# Tuning an antibody against a bacterial GFA family protein

The binder, an antibody Fv, covers a patch of strands and loops on a bacterial GFA family protein, where arginines, a lysine and aspartates border small hydrophobic side chains. All structures and outcomes here are computed, and none has been tested experimentally.

Target: MTESESVPISGGCLCGAIRWEADLPPRASVLCHCDTCRRATGAGAVGWLVFDIAVFRFVRGEPQTYHTDTQADRTFCSTCGTPLTYHHSADRPGDMDVTSGSADAPDDRPPTKDIFVEEKLTWTTRAEGPHSRCDTNNTREIAQ

Starting binder: VH: QVQLQQPGAELVKPGASVKLSCKASGYLAPYDYIHWVKQRPGHGLEWIGEIDPDTGETNYNEKIQKKATLTADKSSSTAFMQLSSLTSEDSAVYYCARSRGYDYFDVWGAGTTVTVSS VL: DILLTQSPAILSVSPGERVSFSCRASQSVDAFLHWYQQRTNGSPRLLIKYAKYSESGIPSRFSGSGSGTDFTLSINSVESEDIANYYCQQENSYPLTFGSGTKLEIK

Predicted complex (target, then binder):
Amino acid sequence: MTESESVPISGGCLCGAIRWEADLPPRASVLCHCDTCRRATGAGAVGWLVFDIAVFRFVRGEPQTYHTDTQADRTFCSTCGTPLTYHHSADRPGDMDVTSGSADAPDDRPPTKDIFVEEKLTWTTRAEGPHSRCDTNNTREIAQ
Amino acid sequence: QVQLQQPGAELVKPGASVKLSCKASGYLAPYDYIHWVKQRPGHGLEWIGEIDPDTGETNYNEKIQKKATLTADKSSSTAFMQLSSLTSEDSAVYYCARSRGYDYFDVWGAGTTVTVSS
Amino acid sequence: DILLTQSPAILSVSPGERVSFSCRASQSVDAFLHWYQQRTNGSPRLLIKYAKYSESGIPSRFSGSGSGTDFTLSINSVESEDIANYYCQQENSYPLTFGSGTKLEIK
């Protein structure tokens, strides 16, 4: 799998009821360690692909939305439970975050940064490669 | 909408240090980085390094001697670059710029012109 | 370090003409190549990201193409406001590097 920057990036839920596409590469690929992402997904850390919201669309089905007390919308498949998107309309109106695990080619854009590291569980590891950008190898060959 | 505010000019003596500021107005996402770029007349653009303003983690251009030290003050949304042991070769315009996860720079400061009186 | 070689150093064209800027990398940067415009006394301005995607607010006359080692920025009908230096920049490998620049002049 090479970086297919010219083709739509796609993904969907476990059961196939919900499918999504994005027409541009993500602005960021991150691994989130925050408590709310852990509770929302049941995972120890969550990978996110951050897209320009204008190029993101659901192309099959409509997910269910949970409105958080922090003014964010989290979507998931109501049939299989797969967490799909996060959108904070006040702080990041132009971004649509999509779970990396729902991508069809999740290895194409590995996380380059861990976020909310102060909330990281002691038994989880940071993302592979130089996501902190400090230095052990100084190379960004992340598109394999 | 983010803007990066830099002072316009700094006049300094050889051998001294200067601390350049870059104040962000507006929201920086947790995956945003502040970069510093040097531009001398006739030398194009040279990447100095980057800092994560949330954690203080830095990454420097290894080709450049350790001239610069990057820091950030989260409470004031300000990134800093200290240049030490200044020489005439350090006279340049220094830009700060923002990246959003991947390292293309979508917001730039107006630049600080540093003049080292030789 | 990845060296980005831009050619030519100076382009001189008439208003309305199509112009192309070349950027060649010393090794593959895949699609991780971005283009900037810098007018005299101004800051760089992002034009094209990932070789071919226009930044929001950039006029449609600007386009980009290429992957790997050879990249092109094009202006399909040059306007007087396009007088500037143009730089490519790669993020495939640290350190991040910029090309040497191409100056666009209008006859």

Numbering runs sequentially along each chain. Each trial modifies the baseline, the best design so far.

## Trial 1

Heavy-chain Tyr31Gly with light-chain Lys52Arg is predicted to diminish binding. Tyr31, in CDR-H1, rests against target Ala28, Val30 and Val50 and hydrogen-bonds to Arg92 and Asp95, while Lys52 has no stable contact. The variant cannot be placed reliably. Losing the tyrosine is the likelier cause, since glycine supplies neither ring nor hydroxyl.

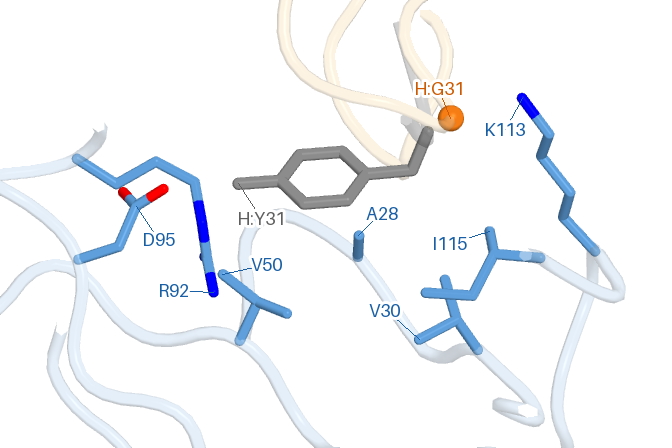
Heavy-chain Tyr31Gly overlaid on the earlier pose near target Val30, Arg92 and Asp95, with the old side chain gray, the new orange and target residues blue. Throughout, dashed lines are the polar contacts of just the one model drawn; the text follows the consensus of the predictions, so the two can differ.

## Trial 2

Heavy-chain Asp103Leu plus light-chain Asp30Ala ranks lower. Asp103, in CDR-H3, forms salt bridges with target Arg133 and Arg140; Asp30 has no lasting partner. No dependable pose emerges. A bulky hydrophobe may sit poorly between arginines, though neither change is tested alone.

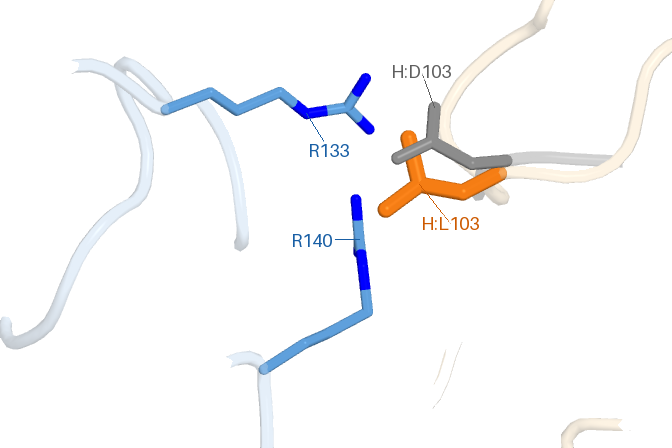
Heavy-chain Asp103Leu overlaid on the earlier pose, with target Arg133 and Arg140.

## Trial 3

With heavy-chain Asp52Tyr, predicted affinity falls. This CDR-H2 aspartate pairs with target Lys113, and the variant's placement is uncertain. Tyrosine is larger and neutral, suggesting that the lysine favors a compact, negatively charged partner.

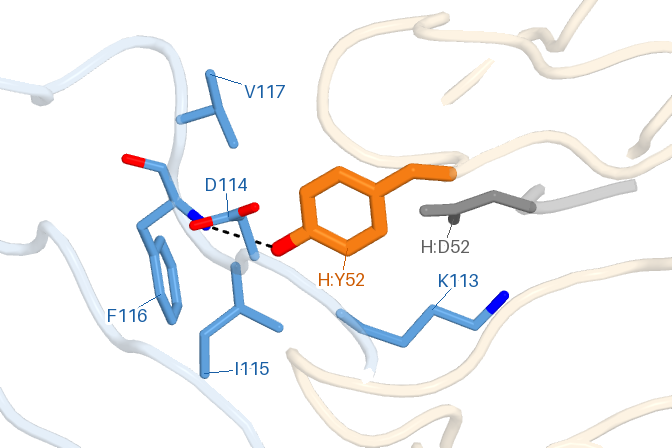
Heavy-chain Asp52Tyr near target Lys113, Ile115 and Phe116.

## Trial 4

Heavy-chain Tyr31Arg and Asp52Asn together are inferior by the score, and yield no trustworthy pose. Arginine would bring positive charge near target Arg92 in place of a well-packed ring. Asparagine keeps aspartate's shape but cannot form the salt bridge to target Lys113. Either could be responsible.

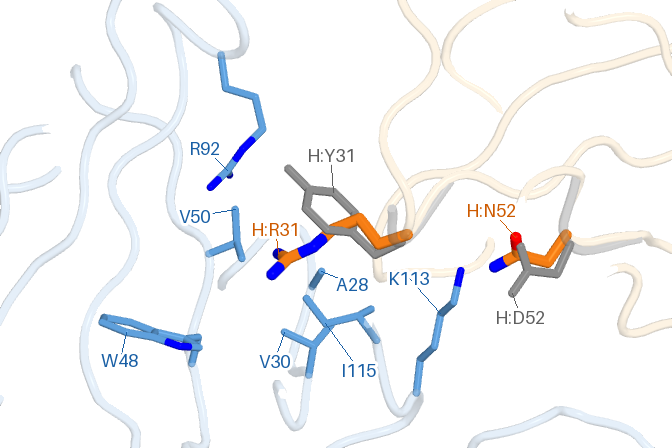
Heavy-chain Tyr31Arg and Asp52Asn overlaid on the earlier pose, with target Val50, Arg92 and Lys113.

## Trial 5

Heavy-chain Tyr33Asp leaves the ranking about level. The CDR-H1 tyrosine lies against target Lys113 and Arg133, whereas aspartate makes a salt bridge with Lys113. The binder shifts, adding backbone hydrogen bonds to target Thr112 and Lys113. These gains may simply offset the lost packing, and the starting design remains the baseline.

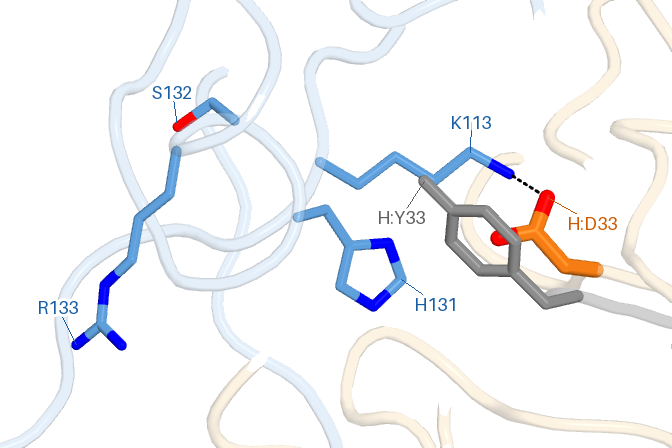
Heavy-chain Tyr33Asp with target Lys113 and Arg133.

## Trial 6

Heavy-chain Tyr102Asn is predicted to boost binding greatly. The CDR-H3 tyrosine touches target Pro26, Arg27 and Ala28; asparagine keeps only Arg27, while light-chain Phe32 gains target Pro25. The contacts hardly explain so large a gain, although a smaller residue may let this version of the loop settle better. This becomes the baseline.

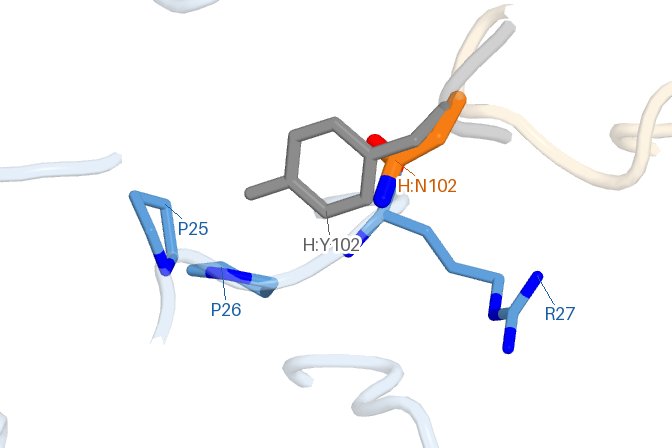
Heavy-chain Tyr102Asn with target Pro25, Pro26 and Arg27, the old binder overlaid on the new pose.

## Trial 7

Heavy-chain Asn102Tyr with light-chain Asp30Ser ranks far lower, without a reliable pose. Asn102 rests on target Arg27, and Asp30 lies near the like-charged target Glu5. Serine should ease that repulsion, so undoing the previous gain is the more plausible cause.

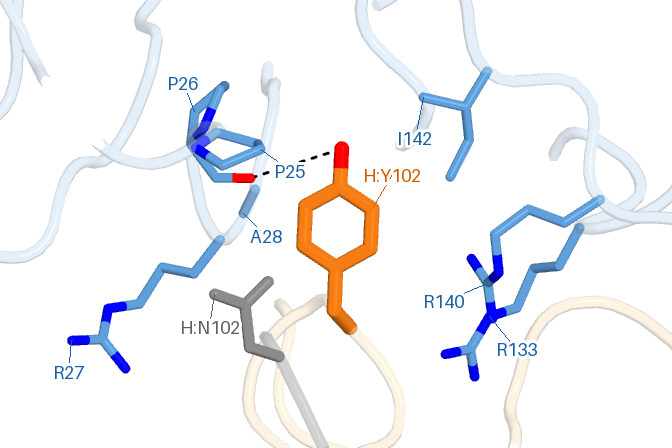
Heavy-chain Asn102Tyr near target Pro26, Arg27 and Ala28.

## Trial 8

Combining heavy-chain Arg100Ile and light-chain Asn92Tyr makes predicted affinity fall sharply. Arg100, in CDR-H3, packs against target Arg27 and Arg92, and its backbone hydrogen-bonds to Arg27; isoleucine retains only the Arg27 packing. Where Asn92 grazes the target, tyrosine gains a backbone hydrogen bond with Arg140 and touches Glu141. However, the binder moves and heavy-chain Asn102 loses target Arg27, so the losses apparently outweigh the gains.

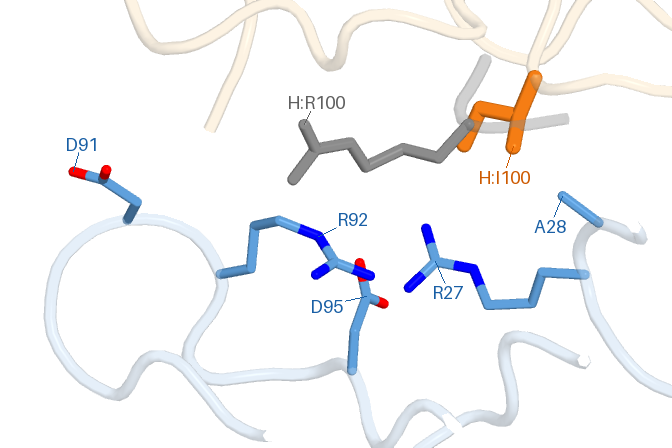
Heavy-chain Arg100Ile with target Arg27 and Arg92.

## Trial 9

The variant carrying heavy-chain Tyr27Ile, Tyr33Phe and Arg100Thr is expected to be a much weaker binder. In the baseline, Tyr27 covers target Asp91 and Arg92, Tyr33 hydrogen-bonds to Arg140, and Arg100 spans Arg27 and Arg92. The replacements remove a ring, a hydroxyl and a long side chain, respectively. The pose is unresolved, and their effects cannot be separated.

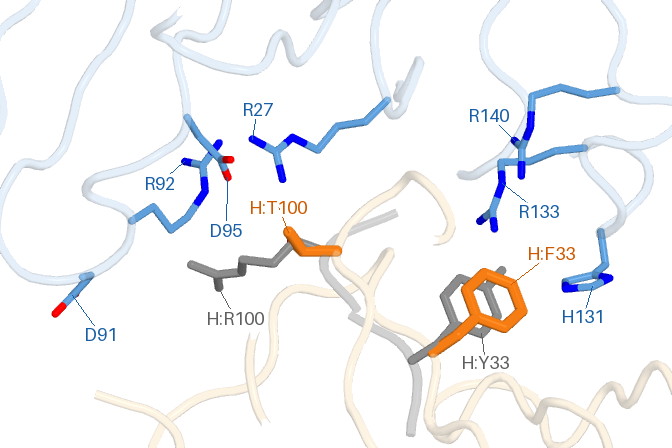
Heavy-chain Arg100Thr and Tyr33Phe with target Arg27, Arg92 and Arg140.

## Trial 10

Heavy-chain Pro30Asp with Asp103Gly is superior by the score. Position 30 keeps its backbone hydrogen bond to target Lys113 and its packing on Ile115, but releases Phe116. Glycine gives up the Arg140 salt bridge, which is therefore dispensable here. The binder repositions: light-chain Tyr50 reaches target Asp52, and light-chain Tyr53 trades target Leu24 for Ala54. Added loop flexibility may permit this fit. Both changes enter the baseline.

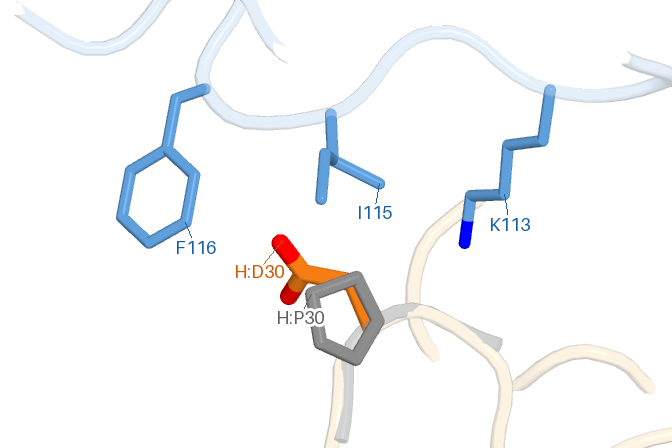
Heavy-chain Pro30Asp with target Lys113, Ile115 and Phe116.

## Trial 11

Heavy-chain Asp52Leu and Asp54Glu are together predicted to diminish binding severely. Both aspartates form salt bridges with target Lys113, and the variant has no credible placement. Glutamate preserves charge with a longer reach, while leucine removes it, echoing the earlier losses at position 52.

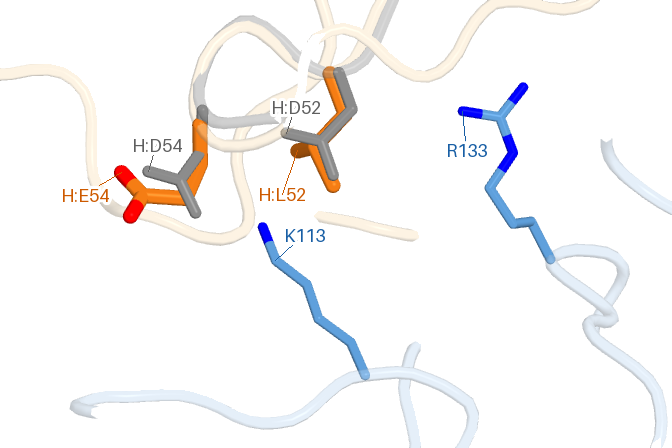
Heavy-chain Asp52Leu and Asp54Glu overlaid on the earlier pose, with target Lys113 and Arg133.

## Trial 12

A design with heavy-chain Tyr27Gly, heavy-chain Asn102Lys and light-chain Tyr94Phe ranks lower. Glycine abandons target Asp91 and Arg92. Lysine keeps the backbone bond to target Arg27 but exchanges Arg133 and Cys134 for Asp135 and Asn137. Phenylalanine touches target Arg133 instead of Cys134 and Arg140. The new contacts seemingly fail to repay those lost.

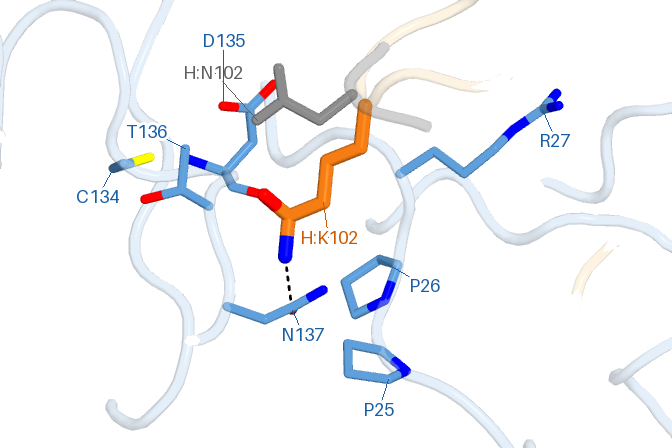
Heavy-chain Asn102Lys with target Arg27, Asp135 and Asn137.

## Trial 13

Heavy-chain Asp30Gln and Tyr104His, with light-chain Phe32Thr, give an expected weaker binder. Glutamine adds packing and a hydrogen bond at target Phe116. Histidine, however, loses Tyr104's hydrogen bonds to target Arg27 and Asp52, and threonine loses Phe32's contacts with Pro25 and Thr136. The pose shifts, bringing light-chain Lys49 near the like-charged target Arg27. Shortening both aromatic residues probably costs more than glutamine adds.

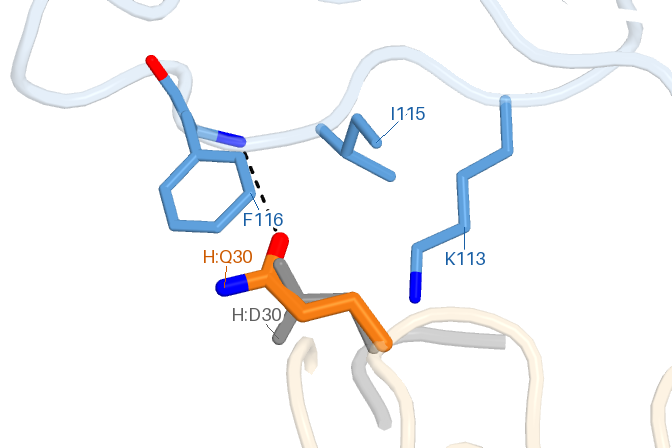
Heavy-chain Asp30Gln with target Lys113, Ile115 and Phe116.

## Trial 14

Heavy-chain Tyr33Asp and Tyr104Lys, joined by light-chain Glu91Leu, are far inferior by the score. No convincing pose results. Tyr33 leans on target Arg133, and Glu91 only brushes Thr136. Because Tyr33Asp was tolerated earlier, albeit in another background, suspicion falls on replacing Tyr104's hydrogen bonds with a positive charge beside target Arg27.

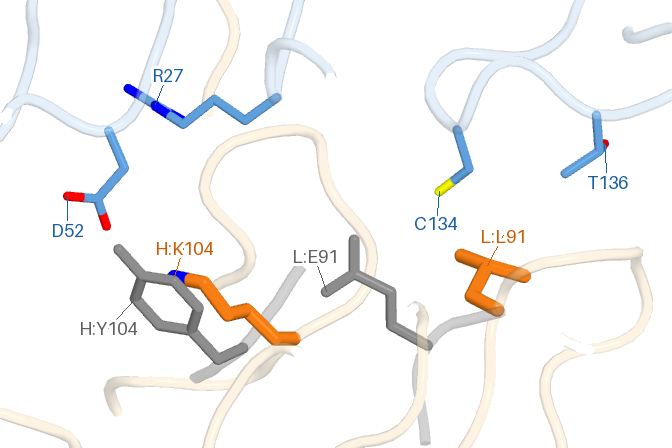
Heavy-chain Tyr104Lys and light-chain Glu91Leu with target Arg27, Asp52 and Thr136.

## Trial 15

With heavy-chain Ser99Thr, heavy-chain Asn102Tyr and light-chain Asp30Ser, predicted affinity rises. Threonine just reaches target Arg133, and serine drops Asp30's hydrogen bond to Asn137. Tyr102 keeps the backbone bond to target Arg27 and packs against Arg133, Thr139 and Arg140. Light-chain Phe32 and Glu91 also engage target Arg140, and heavy-chain Glu57 hydrogen-bonds to target Ser132.

Two of these changes fared badly in trial 7. With Asp30, Thr99 and Gly103 now in the heavy chain, the ring may suit a different site from its original one by target Pro26. All three changes are kept.

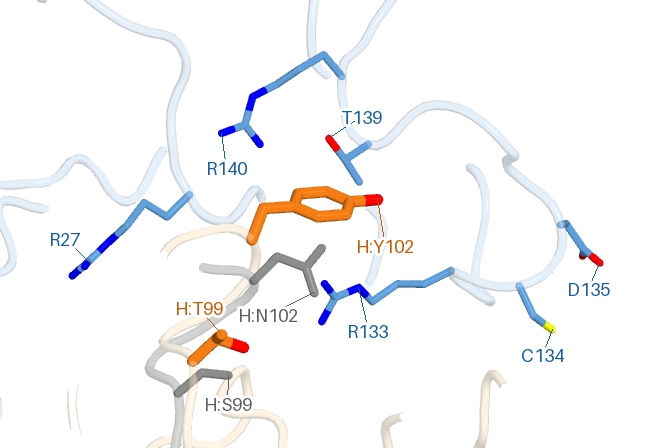
Heavy-chain Asn102Tyr and Ser99Thr with target Arg27, Arg133, Thr139 and Arg140.

## What this target wants

The trial 15 design is the best overall, ranking far above the start with a confidently modelled interface. It carries heavy-chain Pro30Asp, Ser99Thr and Asp103Gly, plus light-chain Asp30Ser.

Final binder: VH: QVQLQQPGAELVKPGASVKLSCKASGYLADYDYIHWVKQRPGHGLEWIGEIDPDTGETNYNEKIQKKATLTADKSSSTAFMQLSSLTSEDSAVYYCARTRGYGYFDVWGAGTTVTVSS VL: DILLTQSPAILSVSPGERVSFSCRASQSVSAFLHWYQQRTNGSPRLLIKYAKYSESGIPSRFSGSGSGTDFTLSINSVESEDIANYYCQQENSYPLTFGSGTKLEIK

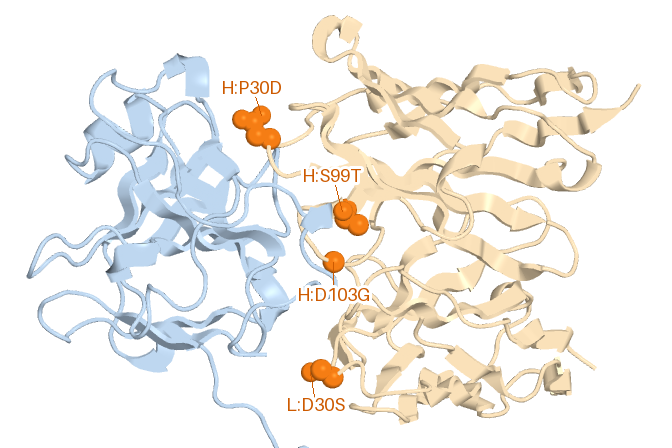
The final complex, with the target pale blue, the binder pale orange and side chains differing from the start as orange spheres.

The predictions favor acidic partners for the target's positive charges: heavy-chain Asp52 and Asp54 for Lys113, heavy-chain Glu50 for Arg133, and light-chain Glu91 for Arg140. They also favor heavy-chain tyrosines at 27, 31 and 104, with a long arginine at 100, to engage the surface around target Arg27 and Arg92. Light-chain Phe32 covers target Pro25. Most of this evidence comes from combined changes or modelled contacts.

Heavy-chain 102 depends on context: asparagine is preferred in the original loop, while tyrosine fits the design with Thr99 and Gly103. The predictions discourage neutralizing heavy-chain Asp52, shrinking the aromatic anchors, or replacing tyrosines with positive residues beside the target's arginines.